Student: The target is a carboxymuconolactone decarboxylase-like domain-containing protein from Planctomycetia, possibly just one domain of it, and the binder is a 71-residue minibinder.

Target sequence: MPKESKPTEDATQMLAEIEAFESAYGYNADYMKDLFARSPESFRRFRAARPMTMHYDQLTAEAYFTAAITVMQQEDCSGCLELNVKMAKEAGVSEQLIEQMVESPERLPAELKDVRDHTLNCLGAGAIDEEVALRIERHFGEAAFGELAIAIVGVRIYPGLKRALMKMQSCHMPHNAAGE

Starting binder: GLSPHQRERRRRQRRARKILEALLPQKLREAGSPEPSRAERRRAALLAFVEAAQKHGVGPFAREAFLQMFP

Predicted starting complex, target first:
Amino acid sequence: MPKESKPTEDATQMLAEIEAFESAYGYNADYMKDLFARSPESFRRFRAARPMTMHYDQLTAEAYFTAAITVMQQEDCSGCLELNVKMAKEAGVSEQLIEQMVESPERLPAELKDVRDHTLNCLGAGAIDEEVALRIERHFGEAAFGELAIAIVGVRIYPGLKRALMKMQSCHMPHNAAGE
Amino acid sequence: GLSPHQRERRRRQRRARKILEALLPQKLREAGSPEPSRAERRRAALLAFVEAAQKHGVGPFAREAFLQMFP
């Protein structure tokens, strides 16, 4: 006997997952709820792409978050930026390095400046510089360079989706916006 | 062997997994289901993830562990 597979339970599970992420990080994810309401299959495809982020086995946490924070600054997504700052702290990146990434990138160690410059070039702020890319690969390794490449592409999905859904206002951190 | 940064990442992954594994039975007991369904176990794991992130500062690694359990 064919039987309904609990379609409302699937929706409940996905909404609970989005709400858990909001609660865990104080992050406004209305755009994810909006996408799910419009097109559950589109949300599932977005969800399946999430593992492109937070994969840094050979790459250091410092290098990963230098790239991620650079992307979020370039995309002008304050909510995404604040989220990545929290995640960097939880990953063990020092407060001093995080402040450099966010406020004074000219003070970063040379290898992290190379990561930032390469990231900006990938985003179209400048031409790809083969010498910068070679230094990154030499310093961090071939596998780490691959991890960096997919991190840059993966983290862009978040501000890109917000913008495409006309939800960029939700990039502001609610508690920061209220007190500033 | 592993590099210093790989050892640190593994340490944080292990710590997060231990915290999530400790919290999950607690969340299942709080739910009160003697034979929890997969959906009930998933919900309990989400609650454990939230607490791990909020109270223990292991959010990214706890989320990774949750997604490995419930892809």
């Amino acid at each position: 006997m064919p039987k309904e597979s609990k379609p409302t339970e699937d929706a409940t599970q996905m909404l609970a997952e989005i709400e858990a992420f909001e609660s865990a990080y104080g992050y406004n994810a209305d755009y994810m709820k909006d996408l799910f309401a419009r097109s559950p299959e589109s949300f599932r495809r977005f969800r399946a792409a999430r593992p492109m982020t937070m994969h840094y086995d050979q790459l250091t946490a410092e290098a990963y978050f230098t790239a991620a924070i650079t992307v979020m600054q370039q995309e002008d997504c304050s909510g995404c930026l604040e989220l990545n700052v929290k995640m960097a702290k939880e990953a063990g990146v020092s407060e001093q390095l995080i402040e450099q990434m966010v406020e004074s990138p000219e003070r970063l160690p040379a290898e992290l400046k190379d990561v930032r410059d390469h990231t900006l070039n990938c985003l179209g702020a400048g031409a790809i510089d083969e010498e910068v890319a070679l230094r990154i690969e030499r310093h961090f390794g071939e596998a780490a360079f691959g991890e960096l490449a997919i991190a840059i592409v993966g983290v862009r999905i978040y501000p890109g989706l917000k913008r495409a859904l006309m939800k960029m206002q939700s990039c502001h951190m609610p508690h920061n916006a209220a007190g500033e | 062997g592993l590099s210093p940064h790989q050892r640190e990442r593994r340490r944080r992954q292990r710590r997060a997994r231990k915290i999530l594994e400790a919290l999950l039975p607690q969340k299942l007991r709080e739910a009160g289901s003697p034979e929890p369904s997969r959906a009930e176990r998933r919900r309990a794991a989400l609650l454990a993830f939230v607490e791990a992130a909020q109270k223990h500062g292991v959010g990214p690694f706890a989320r990774e562990a949750f997604l490995q359990m419930f892809p």

Where is the site?

Tutor: It spans a helical stretch of the target from Q13 to Y25, the area around R47 and R50, a loop from M54 to T60, and M87, E90 and A91. The binder's first helix meets the loop and A91, its second lies along the helical stretch, and its third reaches from E17 to E90. All structures and outcomes here are computed predictions, with no binding measured. Each candidate is compared with the reference, the best design so far.

Student: Is A53->S a gain-of-affinity edit?

Tutor: No, it reduces predicted affinity. Binder A53, in helix 2, rests against target A24. Serine keeps that contact and adds a hydrogen bond to the A24 backbone. Perhaps the bond doesn't repay the cost of taking a hydroxyl out of water.

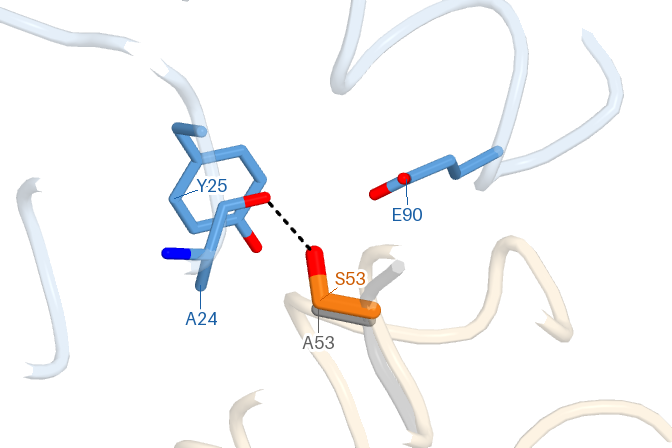
A53->S near target A24, Y25 and E90, with the old side chain gray, the new one orange and target residues blue. The close-ups each come from a single predicted structure, whose polar contacts are dashed; the text counts only contacts that most of the models share.

Student: Is the candidate with Q54->S and P71->D a better binder than the reference?

Tutor: No, it is predicted to be far poorer, with no reliable placement on the target. Binder Q54, in helix 2, hydrogen-bonds to the backbone of target S23, while the terminal P71 only grazes target R47. Serine may be too short for that bond, but either edit could be responsible.

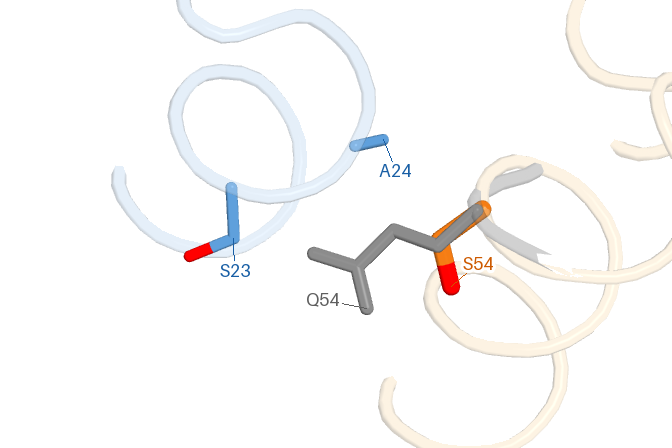
Q54->S laid onto the reference pose, near target S23 and A24.

Student: Tell me whether R42->N improves affinity.

Tutor: No, predicted affinity drops sharply, and the pose becomes uncertain. Binder R42, in helix 2, lies against target Q13 and forms a salt bridge with E17, despite the like charge of target R47 nearby. Asparagine is shorter and neutral, so lost reach, lost charge or both may matter.

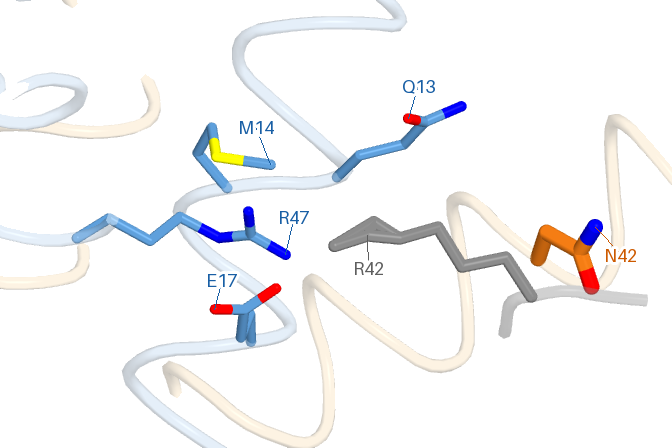
R42->N laid onto the reference pose, near target Q13, M14, E17 and R47.

Student: Would V50->L with R63->P hurt the binder's grip?

Tutor: Yes, it is expected to weaken binding greatly, leaving no trustworthy pose. Binder V50 sits against target A20 and S23, and binder R63 against F21, close to target R50. Leucine may crowd its spot and proline may disrupt helix 3, but their effects can't be separated.

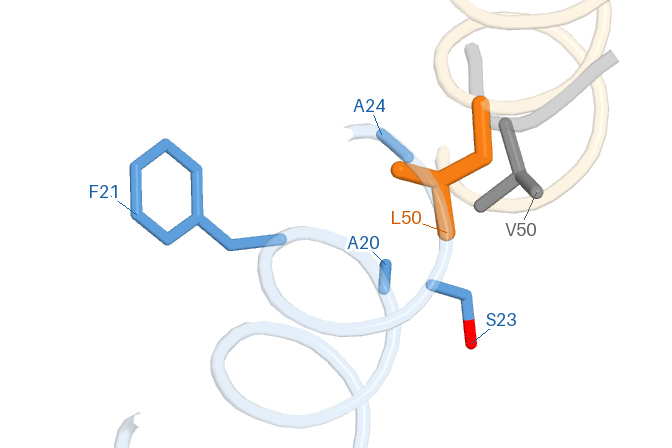
V50->L laid onto the reference pose, near target A20, F21, S23 and A24.

Student: Does A39->K bring a gain in affinity?

Tutor: No, modelled affinity falls. Binder A39, in helix 2, only brushes target E9 and Q13. Lysine brushes those and T12, forming no salt bridge with E9. The contacts don't explain the decline.

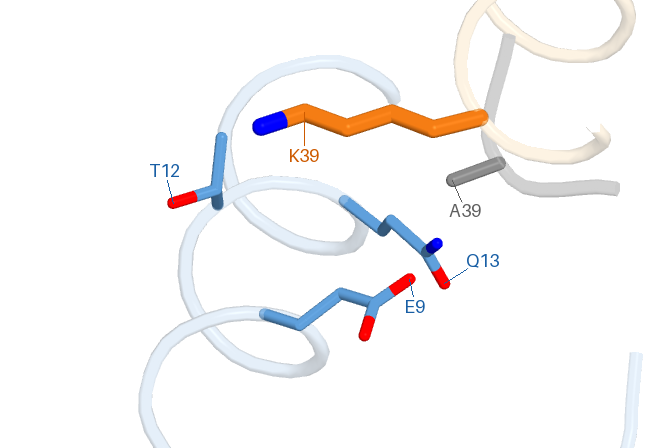
A39->K near target E9, T12 and Q13.

Student: Do L46->H and G57->N together make a better binder?

Tutor: No, a much poorer one in the prediction, which can't settle on a pose. Binder L46, in helix 2, covers target A16, E17 and A20, while the binder's loop residue G57 skims E90. Polar histidine may suit those alanines badly, or the loop may need glycine's flexibility.

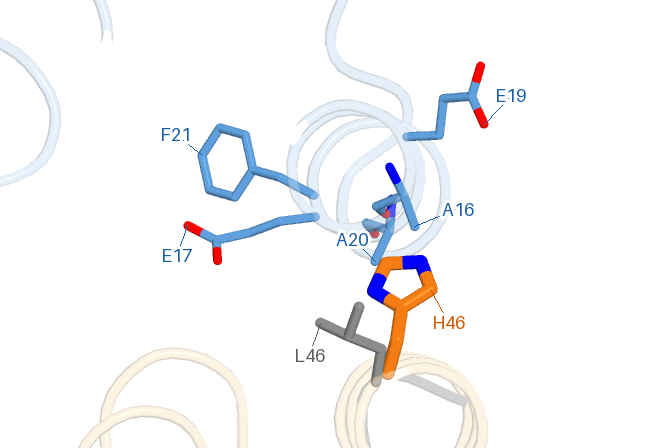
L46->H laid onto the reference pose, near target A16, E17, E19, A20 and F21.

Student: I'd like to know whether Q6->S with F66->L improves affinity.

Tutor: No, computed affinity drops steeply, and no dependable pose remains. Binder Q6, in helix 1, lightly touches target D57 and Q58, and binder F66, in helix 3, leans on target E17. Losing the flat ring is a plausible cause, though serine may contribute.

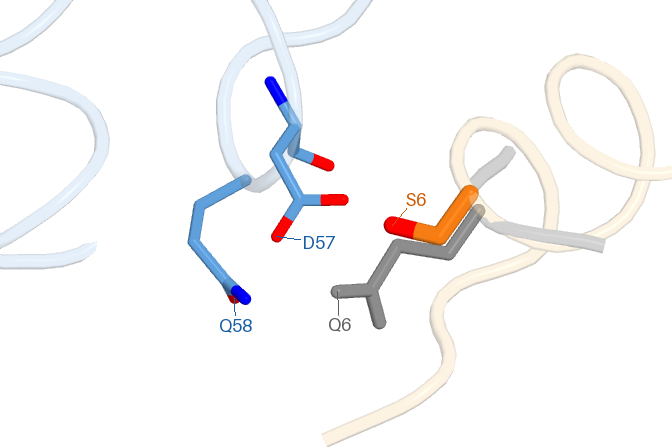
Q6->S laid onto the reference pose, near target D57 and Q58.

Student: Would F66->R with F70->Y hurt the grip?

Tutor: Yes, predicted binding is far weaker, and the placement is unreliable. Binder F70, in the tail, has only slight contact with target R47. Arginine at 66 could in principle pair with target E17, but it gives up the ring and adds positive charge to an arginine-rich binder. Neither edit is isolated.

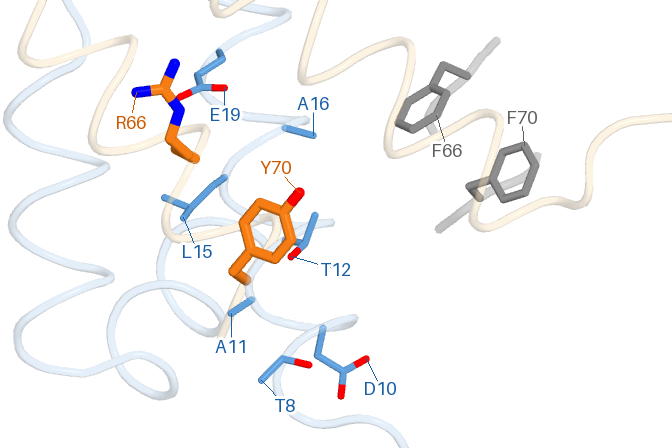
F70->Y and F66->R laid onto the reference pose, with target T8, D10, A11, T12, L15, A16 and E19.

Student: Is R63->W with F66->Y a gain-of-affinity pair?

Tutor: Yes, predicted affinity improves greatly, and this candidate becomes the reference. Binder position 63 trades contact with target F21 for contact with E17, and no longer holds a positive charge near target R50. Y66 keeps the ring against E17 and adds a hydrogen bond to it. Relieved repulsion and the new bond could both help.

Elsewhere, binder F49 gains contact with target F21, and the backbone of binder G59 switches its hydrogen bond from target Y25 to E90. Binder R42 loses both its E17 salt bridge and its closeness to target R47, so that bridge seems dispensable here.

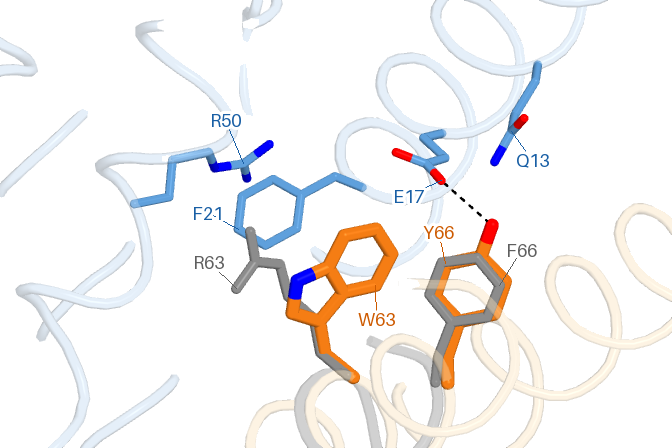
R63->W and F66->Y near target Q13, E17, F21 and R50.

Student: Is the candidate with F49->M and V50->W better than this new reference?

Tutor: No, it is predicted to bind far more poorly, without a credible pose. Binder F49 and V50 together cover target A20, F21, S23 and A24. Methionine gives up a ring, and tryptophan is much bulkier than valine. Both candidates that enlarge position 50 fare badly, suggesting limited room, though each carries a second edit.

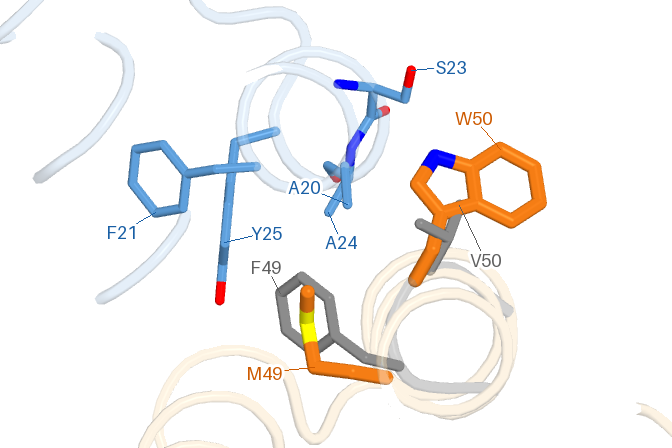
V50->W and F49->M near target A20, F21, S23, A24 and Y25.

Student: Does R10->Q improve affinity?

Tutor: No, predicted affinity is about steady, so the reference keeps R10. This helix 1 arginine forms a salt bridge with target D57, whereas glutamine makes no lasting contact. The bridge apparently adds little, perhaps because water competes for both charges.

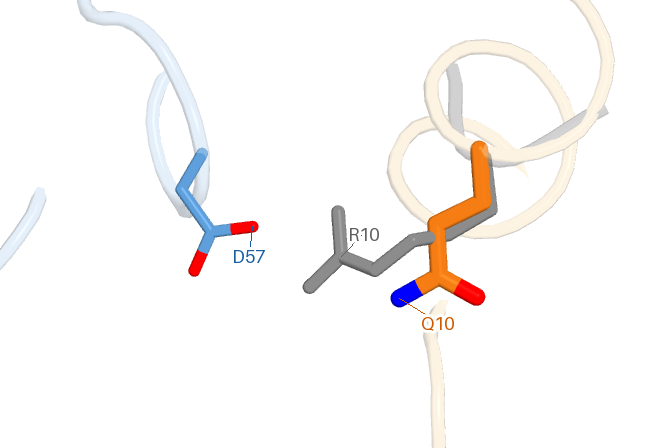
R10->Q near target D57.

Student: Would L67->F hurt the grip?

Tutor: No, it is expected to improve it, and the edit joins the reference. Binder L67, in helix 3, scarcely reaches target R47. Phenylalanine lies against target E17, R47 and R50, and binder W63 now also meets F21. A broad ring probably suits these long side chains, whose carbon stretches and flat arginine ends offer surface to rest on.

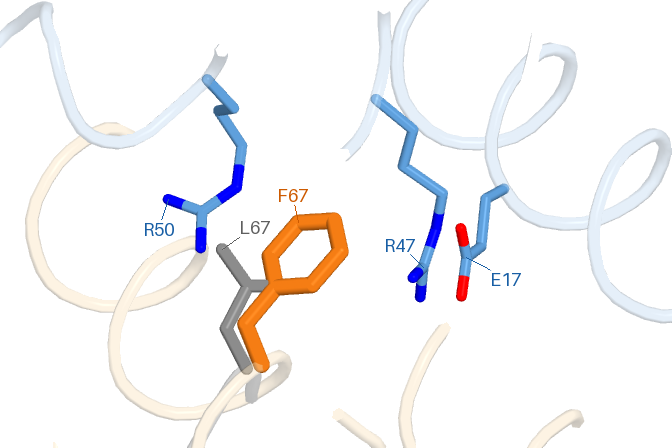
L67->F near target E17, R47 and R50.

Student: Do P60->I and A65->L give a gain in affinity?

Tutor: Yes, computed affinity improves, and both are carried forward. Binder P60, in helix 3, sits against target M54, M87 and E90. Isoleucine keeps these, adds A91, and makes backbone hydrogen bonds to target Y25 and E90. Unlike proline, it has a backbone NH to donate. Binder position 65 has no lasting target contact before or after, so I60 is the likelier cause, but that is an inference.

Meanwhile, binder Q6 gains a hydrogen bond to the target's D57 backbone, and R42 returns to its E17 salt bridge near target R47. Binder H5 stops resting against target Q58, and R12 loses its bond to the E90 backbone.

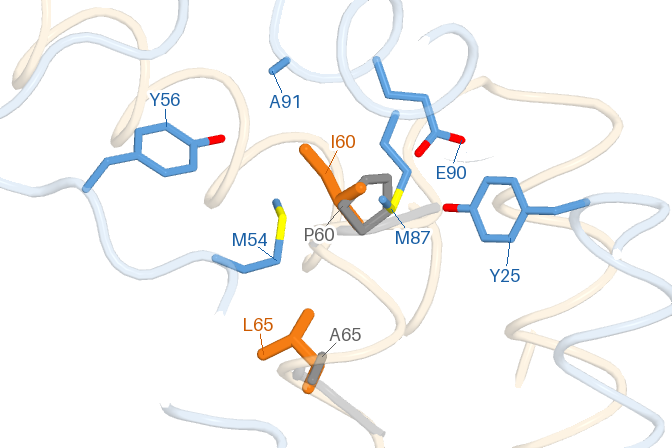
P60->I and A65->L, with target Y25, M54, Y56, M87, E90 and A91.

Student: Is the Q54->N candidate a better binder than the reference?

Tutor: No, they are predicted to be on par, and Q54 stays. Asparagine keeps the hydrogen bond to the target's S23 backbone but loses the contact glutamine has with A24 in this reference. A shorter amide seems sufficient.

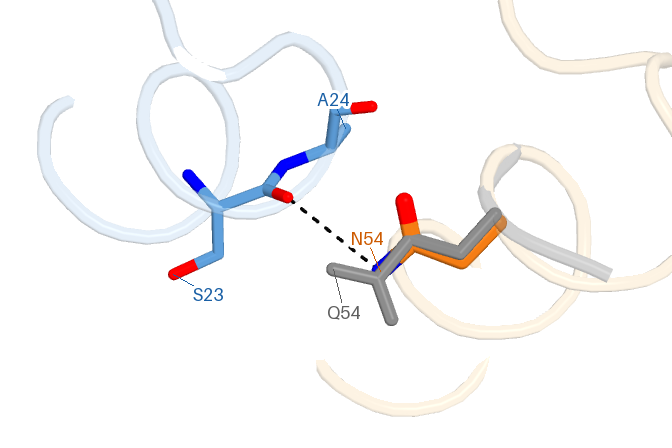
Q54->N near target S23 and A24.

Student: Tell me whether F61->Y with E64->L improves affinity.

Tutor: No, modelled affinity drops a long way. Both sit in binder helix 3. F61 grazes target E90 and A91, and tyrosine grazes only A91. E64 forms a salt bridge with target R50, while leucine makes no lasting contact. Binder Q6 also loses a hydrogen bond to target D57. The missing bridge is the likeliest explanation, though tyrosine may share the blame.

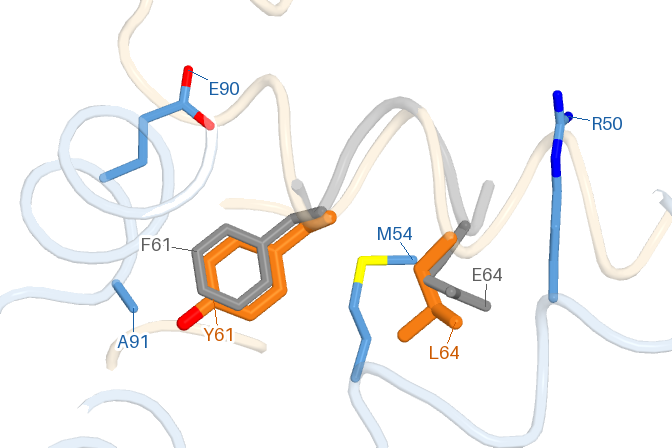
E64->L and F61->Y near target R50, M54, E90 and A91.

Student: Which design is best overall?

Tutor: The one carrying P60->I, R63->W, A65->L, F66->Y and L67->F, all in helix 3. It is predicted to bind far better than the start, with a confidently modelled interface.

Final binder: GLSPHQRERRRRQRRARKILEALLPQKLREAGSPEPSRAERRRAALLAFVEAAQKHGVGIFAWELYFQMFP

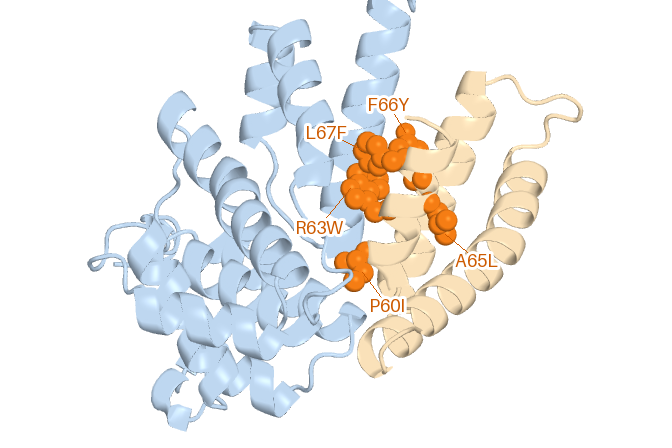
The final complex, with the target pale blue, the binder pale orange and side chains that differ from the start as orange spheres.

Student: What does this target want from a binder?

Tutor: The predictions favor aromatic side chains in helix 3, with W63, Y66 and F67 around target E17, F21, R47 and R50. They also favor an acid at binder 64 facing target R50, and isoleucine at 60 against target M54, M87 and A91, its backbone free to hydrogen-bond. In helix 2, they favor nonpolar L46, F49, V50 and A53 along the target's A16 to A24 stretch, flanked by arginine at 42 and an amide at 54. Helix 1 holds the target's loop around Y56 and D57, though binder R10 can give up its charge.

The predictions argue against serine at binder 53, lysine at 39 and asparagine at 42. Less certainly, because the evidence comes from paired edits, they discourage bulk at 50, a polar residue at 46, proline at 63, losing the ring at 49 or 66, and removing the acid at 64.